Researcher: Our binder covers a surface made mostly of beta strands and their neighbouring loops, on a copper-binding protein from Chromatiaceae.

The target sequence is: MKIRPASLTLASAIALASAGLSPVALAELRDVPVTGAAVTTELTGTVEVVNLDKRMLTIRTPEGEFVVLHVPDEVTRLDEVKIGNTLNVSKTEAVLIDLQKGSDAGTVGMTKEREVARDPGAKPAGAIVDTLTLYGKIEAVDREAATVTVRGPNRTLVFTVEDQALLDSVAPGDGVVATYITAIDGFVTFE

The starting minibinder is: QSDEEDEKLIKELTELLREMMKNPKNFIKMYRKNKSLFRKTQKIMEKILKKLKKILYEFFGVV

Predicted complex (target, then binder):
Amino acid sequence: MKIRPASLTLASAIALASAGLSPVALAELRDVPVTGAAVTTELTGTVEVVNLDKRMLTIRTPEGEFVVLHVPDEVTRLDEVKIGNTLNVSKTEAVLIDLQKGSDAGTVGMTKEREVARDPGAKPAGAIVDTLTLYGKIEAVDREAATVTVRGPNRTLVFTVEDQALLDSVAPGDGVVATYITAIDGFVTFE
Amino acid sequence: QSDEEDEKLIKELTELLREMMKNPKNFIKMYRKNKSLFRKTQKIMEKILKKLKKILYEFFGVV
């Protein structure tokens, strides 16, 4: 499934060329889309051990595997989780890469944010969402070489842009914004 | 599952992600409402996410 339409080619292929990086790093970045992706992993199990002092839960999955989970301090109702309860946890990782026109482009850098949601109910439920926002700036566009030079907080990289429409749409001073979210969503039921 | 169906699903998910990431406070609610779309696209998204995380690591030194 190879699979991006031309209009999604903002997403389909920025090939990455890094000044001062090995040819292997350049090759690895060749087909990366400019848009985004998200993946969710789910885990369900029966609580077998509760260690309140260390904030750890051991659950047994339906397949019979034992998984030890560390419970963050933001979970305020851990003492209400009992042996025999069912724990349902999902973890979502998401990345979105977007462009900002030069007039809207911010300073190169990064920011971090955490949100905590607690759902009311007979048993604990809630979510923790960590957001990392990364800001880069386009410093040069070489239309003949089909490359874009982007300055990030740690380094400057040169990207090969296979999509001509994307290459034509960008200019020095434009921003590149990458948002990375890690979200953990969990709830406990009686059984 | 045709290439055209996959392209439509990816476009739909990308638009959803833009909306979800503007409002981190509502991220979980919007994920829960759209689980079917996330499930339908998961294999494609695993490949894309792996590549995007590699870019973030190479470019920003994180993730």

Modeller: The binder lays two helices on that surface. Every structure here is computed, and each verdict on binding is a prediction from a modelled interface, not a measurement. We compare each design with the template, the best so far.

Researcher: What does Phe59Ile do, near the end of the binder's second helix?

Modeller: The modelled interface is about as good as before. Isoleucine keeps target Leu157 and Phe159 but loses Val150, Arg151 and Gly152. New contacts nearby, including a salt bridge from binder Glu58 to target Arg155, may compensate.

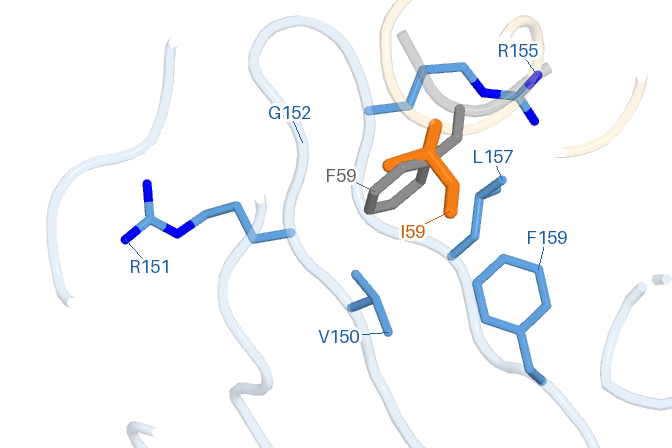
Phe59Ile near target Val150, Leu157 and Phe159, with the old side chain gray, the new one orange and target residues blue. Each close-up shows one of several predicted models, with close polar atoms joined by dashes; a bond that most other predictions lack is treated as absent in the text.

Researcher: And Phe60Leu, next door?

Modeller: Predicted binding hardly changes. Leucine gives up target Tyr135 and Pro153, but still rests on Leu134 and hydrogen-bonds through the backbone to Asn154.

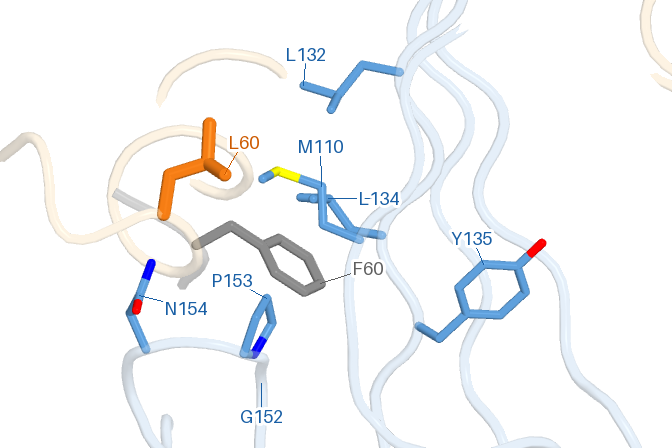
Phe60Leu beside target Leu134, Tyr135 and Pro153.

Researcher: How about Gln42Tyr, midway along that helix?

Modeller: It makes no real difference to the prediction. Glutamine only grazes target Val39 and Thr40. Tyrosine lies against Val39 and Thr41, but the binder shifts and its Glu46 leaves Val39.

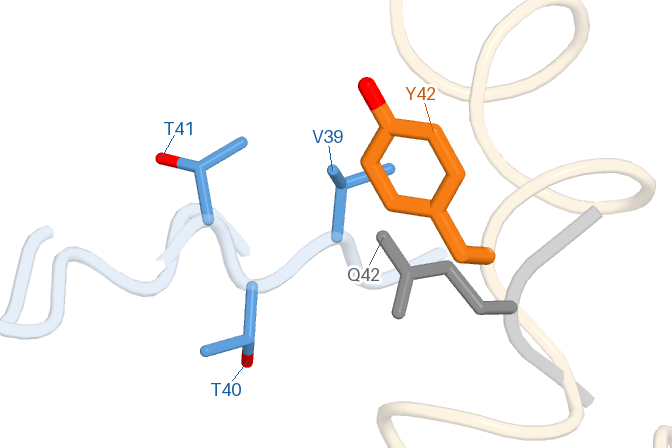
Gln42Tyr with target Val39, Thr40 and Thr41.

Researcher: What happens with Leu56Tyr?

Modeller: The modelled interface deteriorates. Leucine sits on target Val95 and Leu134. Tyrosine keeps Leu134 and reaches Leu132, Ala178 and Tyr180, but loses Val95, while binder Val63 loses Tyr180. The larger, more polar ring probably fits this hydrophobic patch less well.

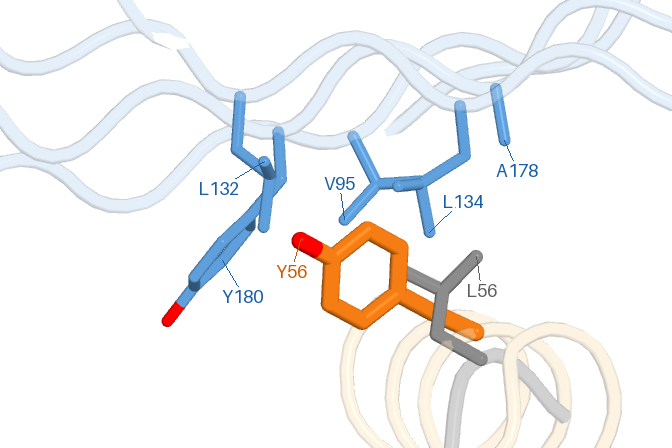
Leu56Tyr among target Val95, Leu134 and Tyr180.

Researcher: And Met45Tyr?

Modeller: That mutation is computed to be unfavorable. Both side chains touch target Ala37, but the binder moves: its Leu17 leaves target Ala37 and Ala38, and its Met21 leaves Ala94. A rigid ring may be harder to accommodate than flexible methionine.

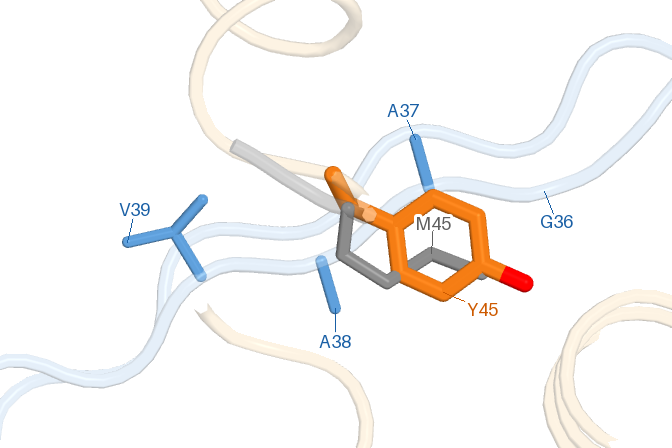
Met45Tyr against target Ala37 and Ala38.

Researcher: What about Glu58Ile?

Modeller: The model rates it level with the template. Glutamate merely brushes target Arg155 and Leu157, among others. Isoleucine gains a backbone hydrogen bond to Arg155, but no firm hydrophobic contact.

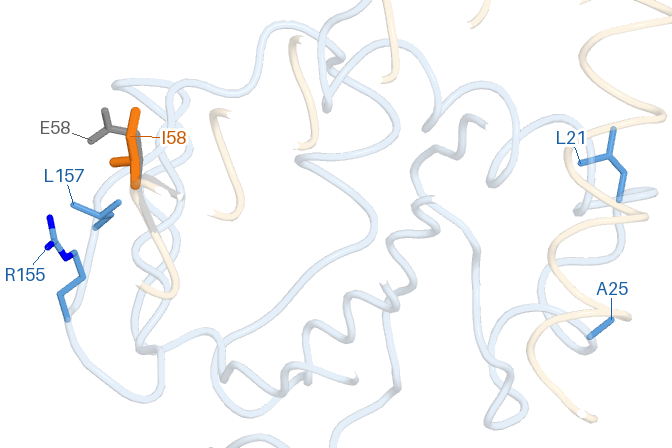
Glu58Ile near target Arg155 and Leu157.

Researcher: How does Leu49Asn fare?

Modeller: It is far less likely to bind, by the model. Leucine spans target Ala37, Val39, Glu93 and Val95, whereas asparagine retains only Val39. The binder shifts, and its Leu17 and Met21 lose contacts too. A polar amide seems a poor substitute at this largely hydrophobic centre.

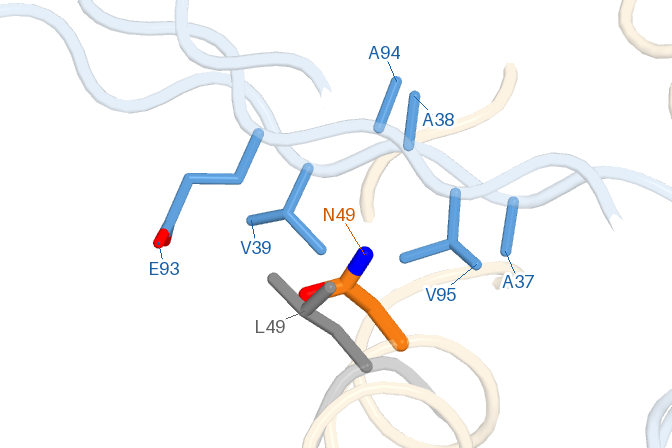
Leu49Asn with target Ala37, Val39, Glu93 and Val95.

Researcher: In the first helix, what does Glu7Asp do?

Modeller: The prediction stays essentially the same. Neither acidic side chain makes lasting contact with the target.

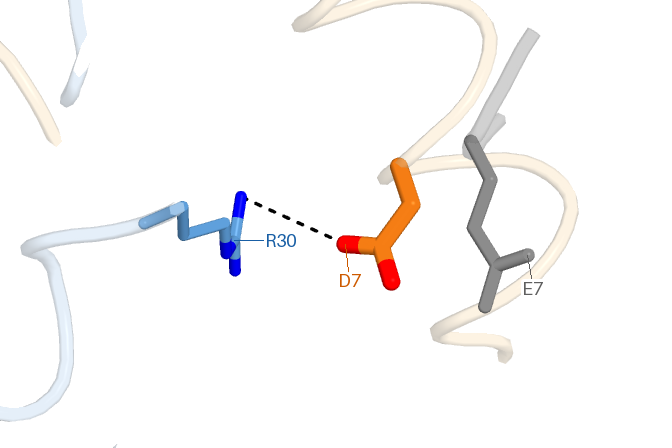
Glu7Asp and target Arg30, with the old binder overlaid on the new pose.

Researcher: And Arg18Ala, further along?

Modeller: Predicted binding holds steady. Arginine rests on target Leu96 and forms a salt bridge with Asp98, while alanine scarcely reaches Pro33 and Leu96. That bridge appears dispensable, although binder Leu52 also picks up target Thr35.

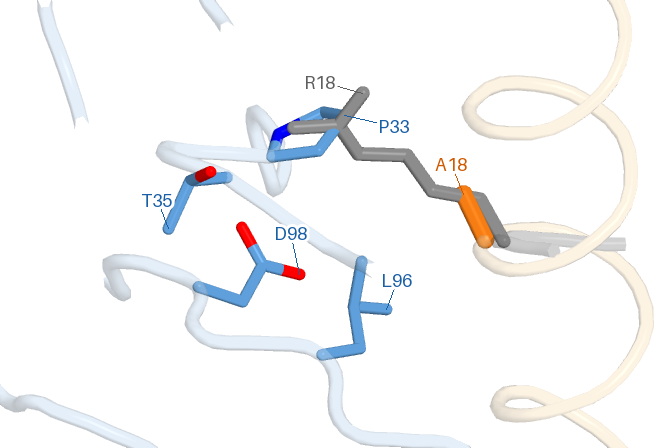
Arg18Ala near target Leu96 and Asp98.

Researcher: Back in the second helix, what about Glu58Val?

Modeller: The modelled interface neither improves nor deteriorates appreciably. Valine, like glutamate, only skims target Arg155 and Leu157. Together with the isoleucine result, this suggests a tolerant position.

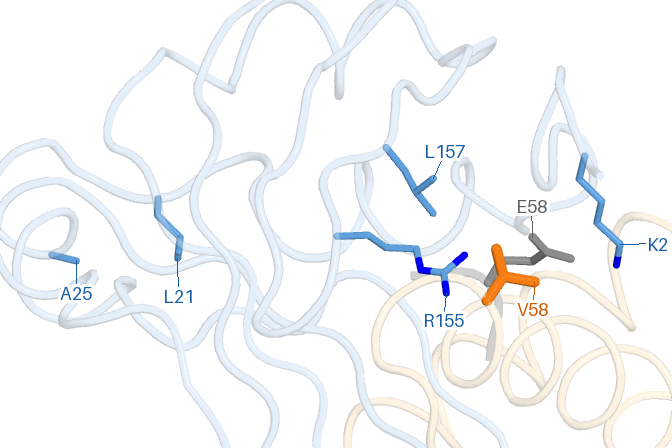
Glu58Val beside target Arg155 and Leu157.

Researcher: What comes of Lys53Asn?

Modeller: It is predicted to diminish binding. Lysine forms a salt bridge with target Glu93. Short, neutral asparagine loses it and makes only glancing contact with Val95 and Tyr180, and the binder shifts. This charge pair may help hold the helix in position.

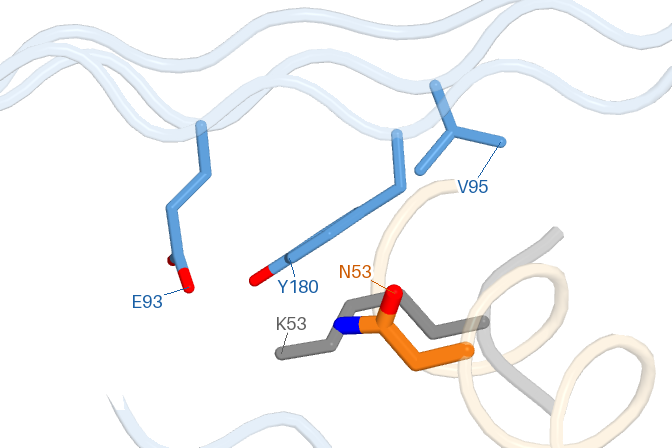
Lys53Asn with target Glu93, Val95 and Tyr180.

Researcher: And Gln42Asn?

Modeller: The modelled interface improves, and this design becomes the template. Where glutamine hardly engages, asparagine settles against target Thr40 and hydrogen-bonds to its backbone. The shorter amide seems to have the right reach for a bond that tyrosine also fails to make. Binder Tyr31 gains a hydrogen bond to target Ser90 as well.

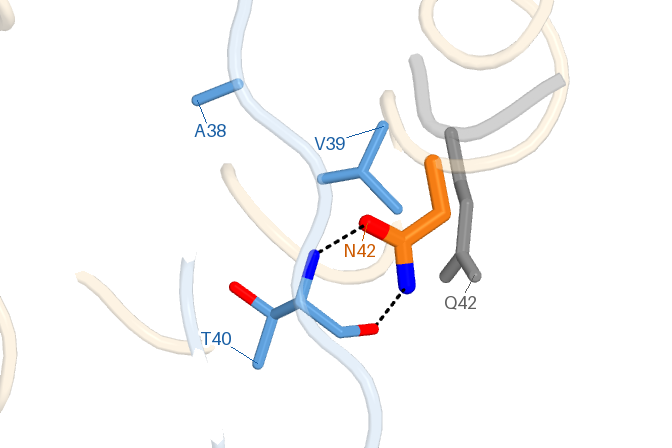
Gln42Asn beside target Val39 and Thr40.

Researcher: On that template, what does Leu17Ile do?

Modeller: It is computed to be unfavorable. Leucine covers target Gly36, Ala37 and Ala38 from the first helix, and isoleucine trades Gly36 for Leu96. Branching closer to the backbone may suit this flat stretch less well, but the contacts alone don't settle it.

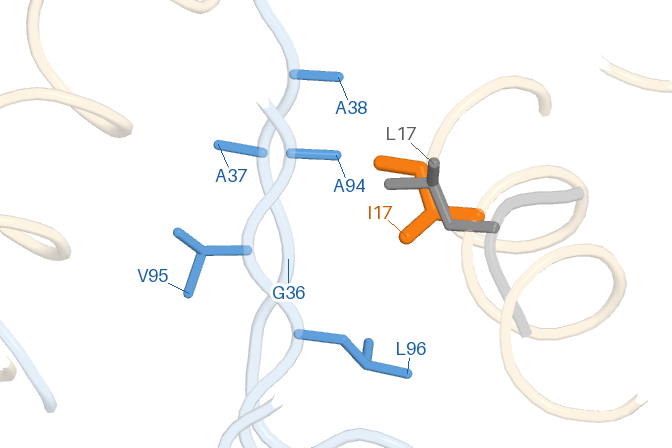
Leu17Ile over target Gly36, Ala37, Ala38 and Leu96.

Researcher: How about Ile55Met?

Modeller: The model sees little difference. Isoleucine leans on target Phe159, while methionine touches it and Ile97 only lightly, so that packing seems not to be critical.

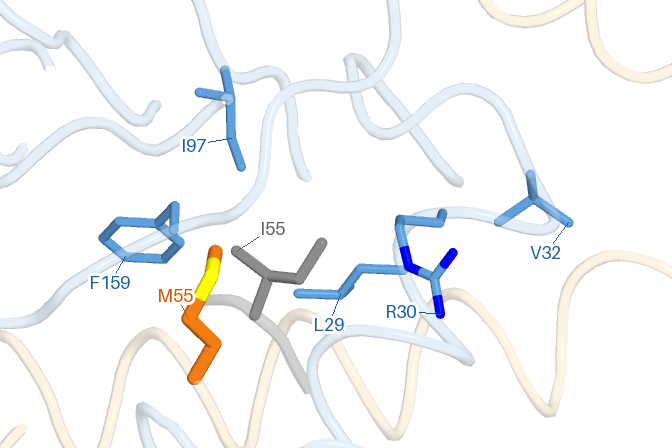
Ile55Met near target Ile97 and Phe159.

Researcher: What about Phe59Leu?

Modeller: This mutation is predicted to boost binding, and we carry it forward. Leucine sheds the ring's contacts with target Gly136, Arg151 and Gly152 but keeps Val150, Leu157 and Phe159. Its backbone now hydrogen-bonds to the backbones of target Asn154 and Arg155. Leucine may let the helix end nestle against that loop while still filling the hydrophobic patch. Isoleucine, on the earlier template, lacks both those bonds and the Val150 contact.

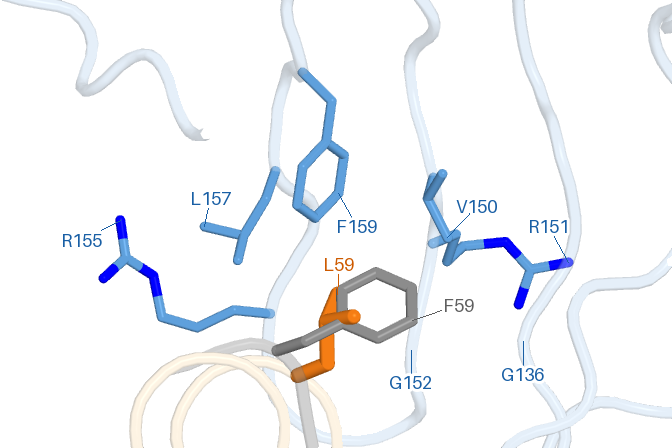
Phe59Leu among target Val150, Arg155, Leu157 and Phe159.

Researcher: And Tyr31Arg, early in the second helix?

Modeller: The design is more likely to bind, by the model, and takes over as the template. Tyrosine at this stage just rests on target Thr40. Arginine lies against Thr92, hydrogen-bonds to Ser90 and Thr92, and forms a salt bridge with Asp185. Its long, positive side chain suits these hydroxyl and acidic groups, which probably outweighs the salt bridges lost by binder Arg32 and Arg39.

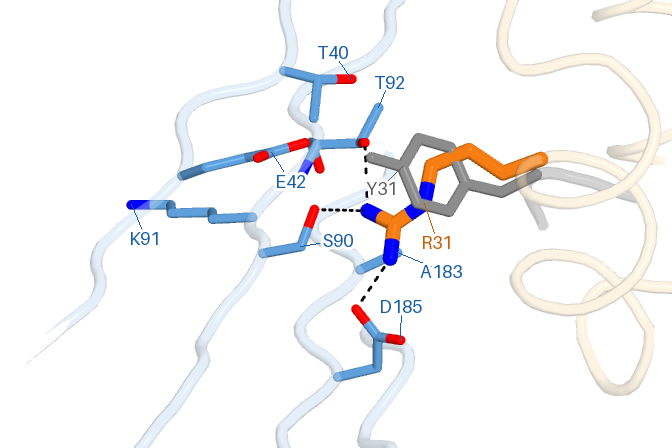
Tyr31Arg with target Ser90, Thr92 and Asp185.

Researcher: What does Phe60Ala do?

Modeller: The modelled interface deteriorates, so the template keeps phenylalanine. The ring covers target Met110, Leu134, Tyr135, Gly136 and Pro153. Alanine packs only against Leu134, despite gaining a backbone hydrogen bond to Asn154. Since leucine is tolerated on the earlier template, hydrophobic bulk may matter more than aromaticity.

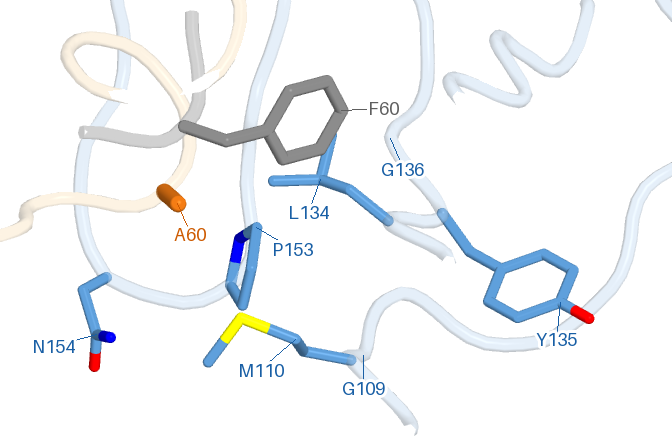
Phe60Ala beside target Met110, Leu134, Tyr135 and Pro153.

Researcher: Which design is best overall?

Modeller: The one combining Gln42Asn, Phe59Leu and Tyr31Arg. It is predicted to bind far better than the starting design, and the model is confident in its interface.

Its sequence is: QSDEEDEKLIKELTELLREMMKNPKNFIKMRRKNKSLFRKTNKIMEKILKKLKKILYELFGVV

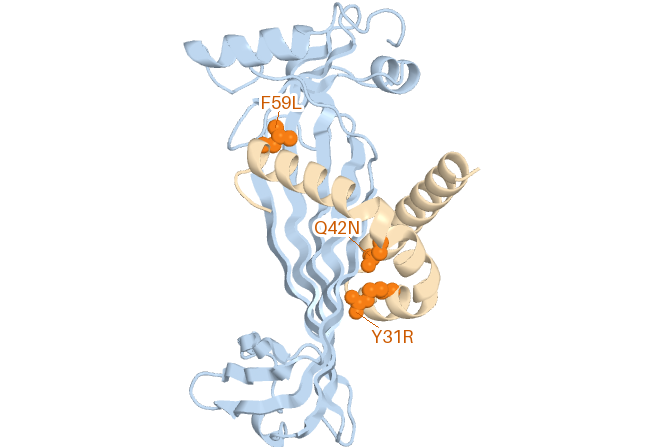
The final complex, with the target pale blue, the binder pale orange and the mutated side chains as orange spheres.

Researcher: So what does this target want from a binder?

Modeller: The predictions favor a hydrophobic centre with well-placed polar contacts around it. Binder Leu17, Leu49 and Leu56 cover the target's Gly36 to Val39 stretch, Val95 and Leu134, with flexible Met45 alongside. At the helix end, they favor Leu59 against target Val150, Leu157 and Phe159, and a large hydrophobic residue at binder position 60. Binder Met21, Phe27 and Ile28 also pack against the target, though their importance is untested.

The favored polar pairings are binder Arg31 with target Ser90, Thr92 and Asp185, binder Asn42 with the target's Thr40 backbone, and binder Lys53 with target Glu93. Binder positions 7, 18, 55 and 58 tolerate the substitutions tried. The predictions argue against tyrosine at 45 or 56, isoleucine at 17, alanine at 60, removing the charge at 53 and, most strongly, polar asparagine in place of Leu49.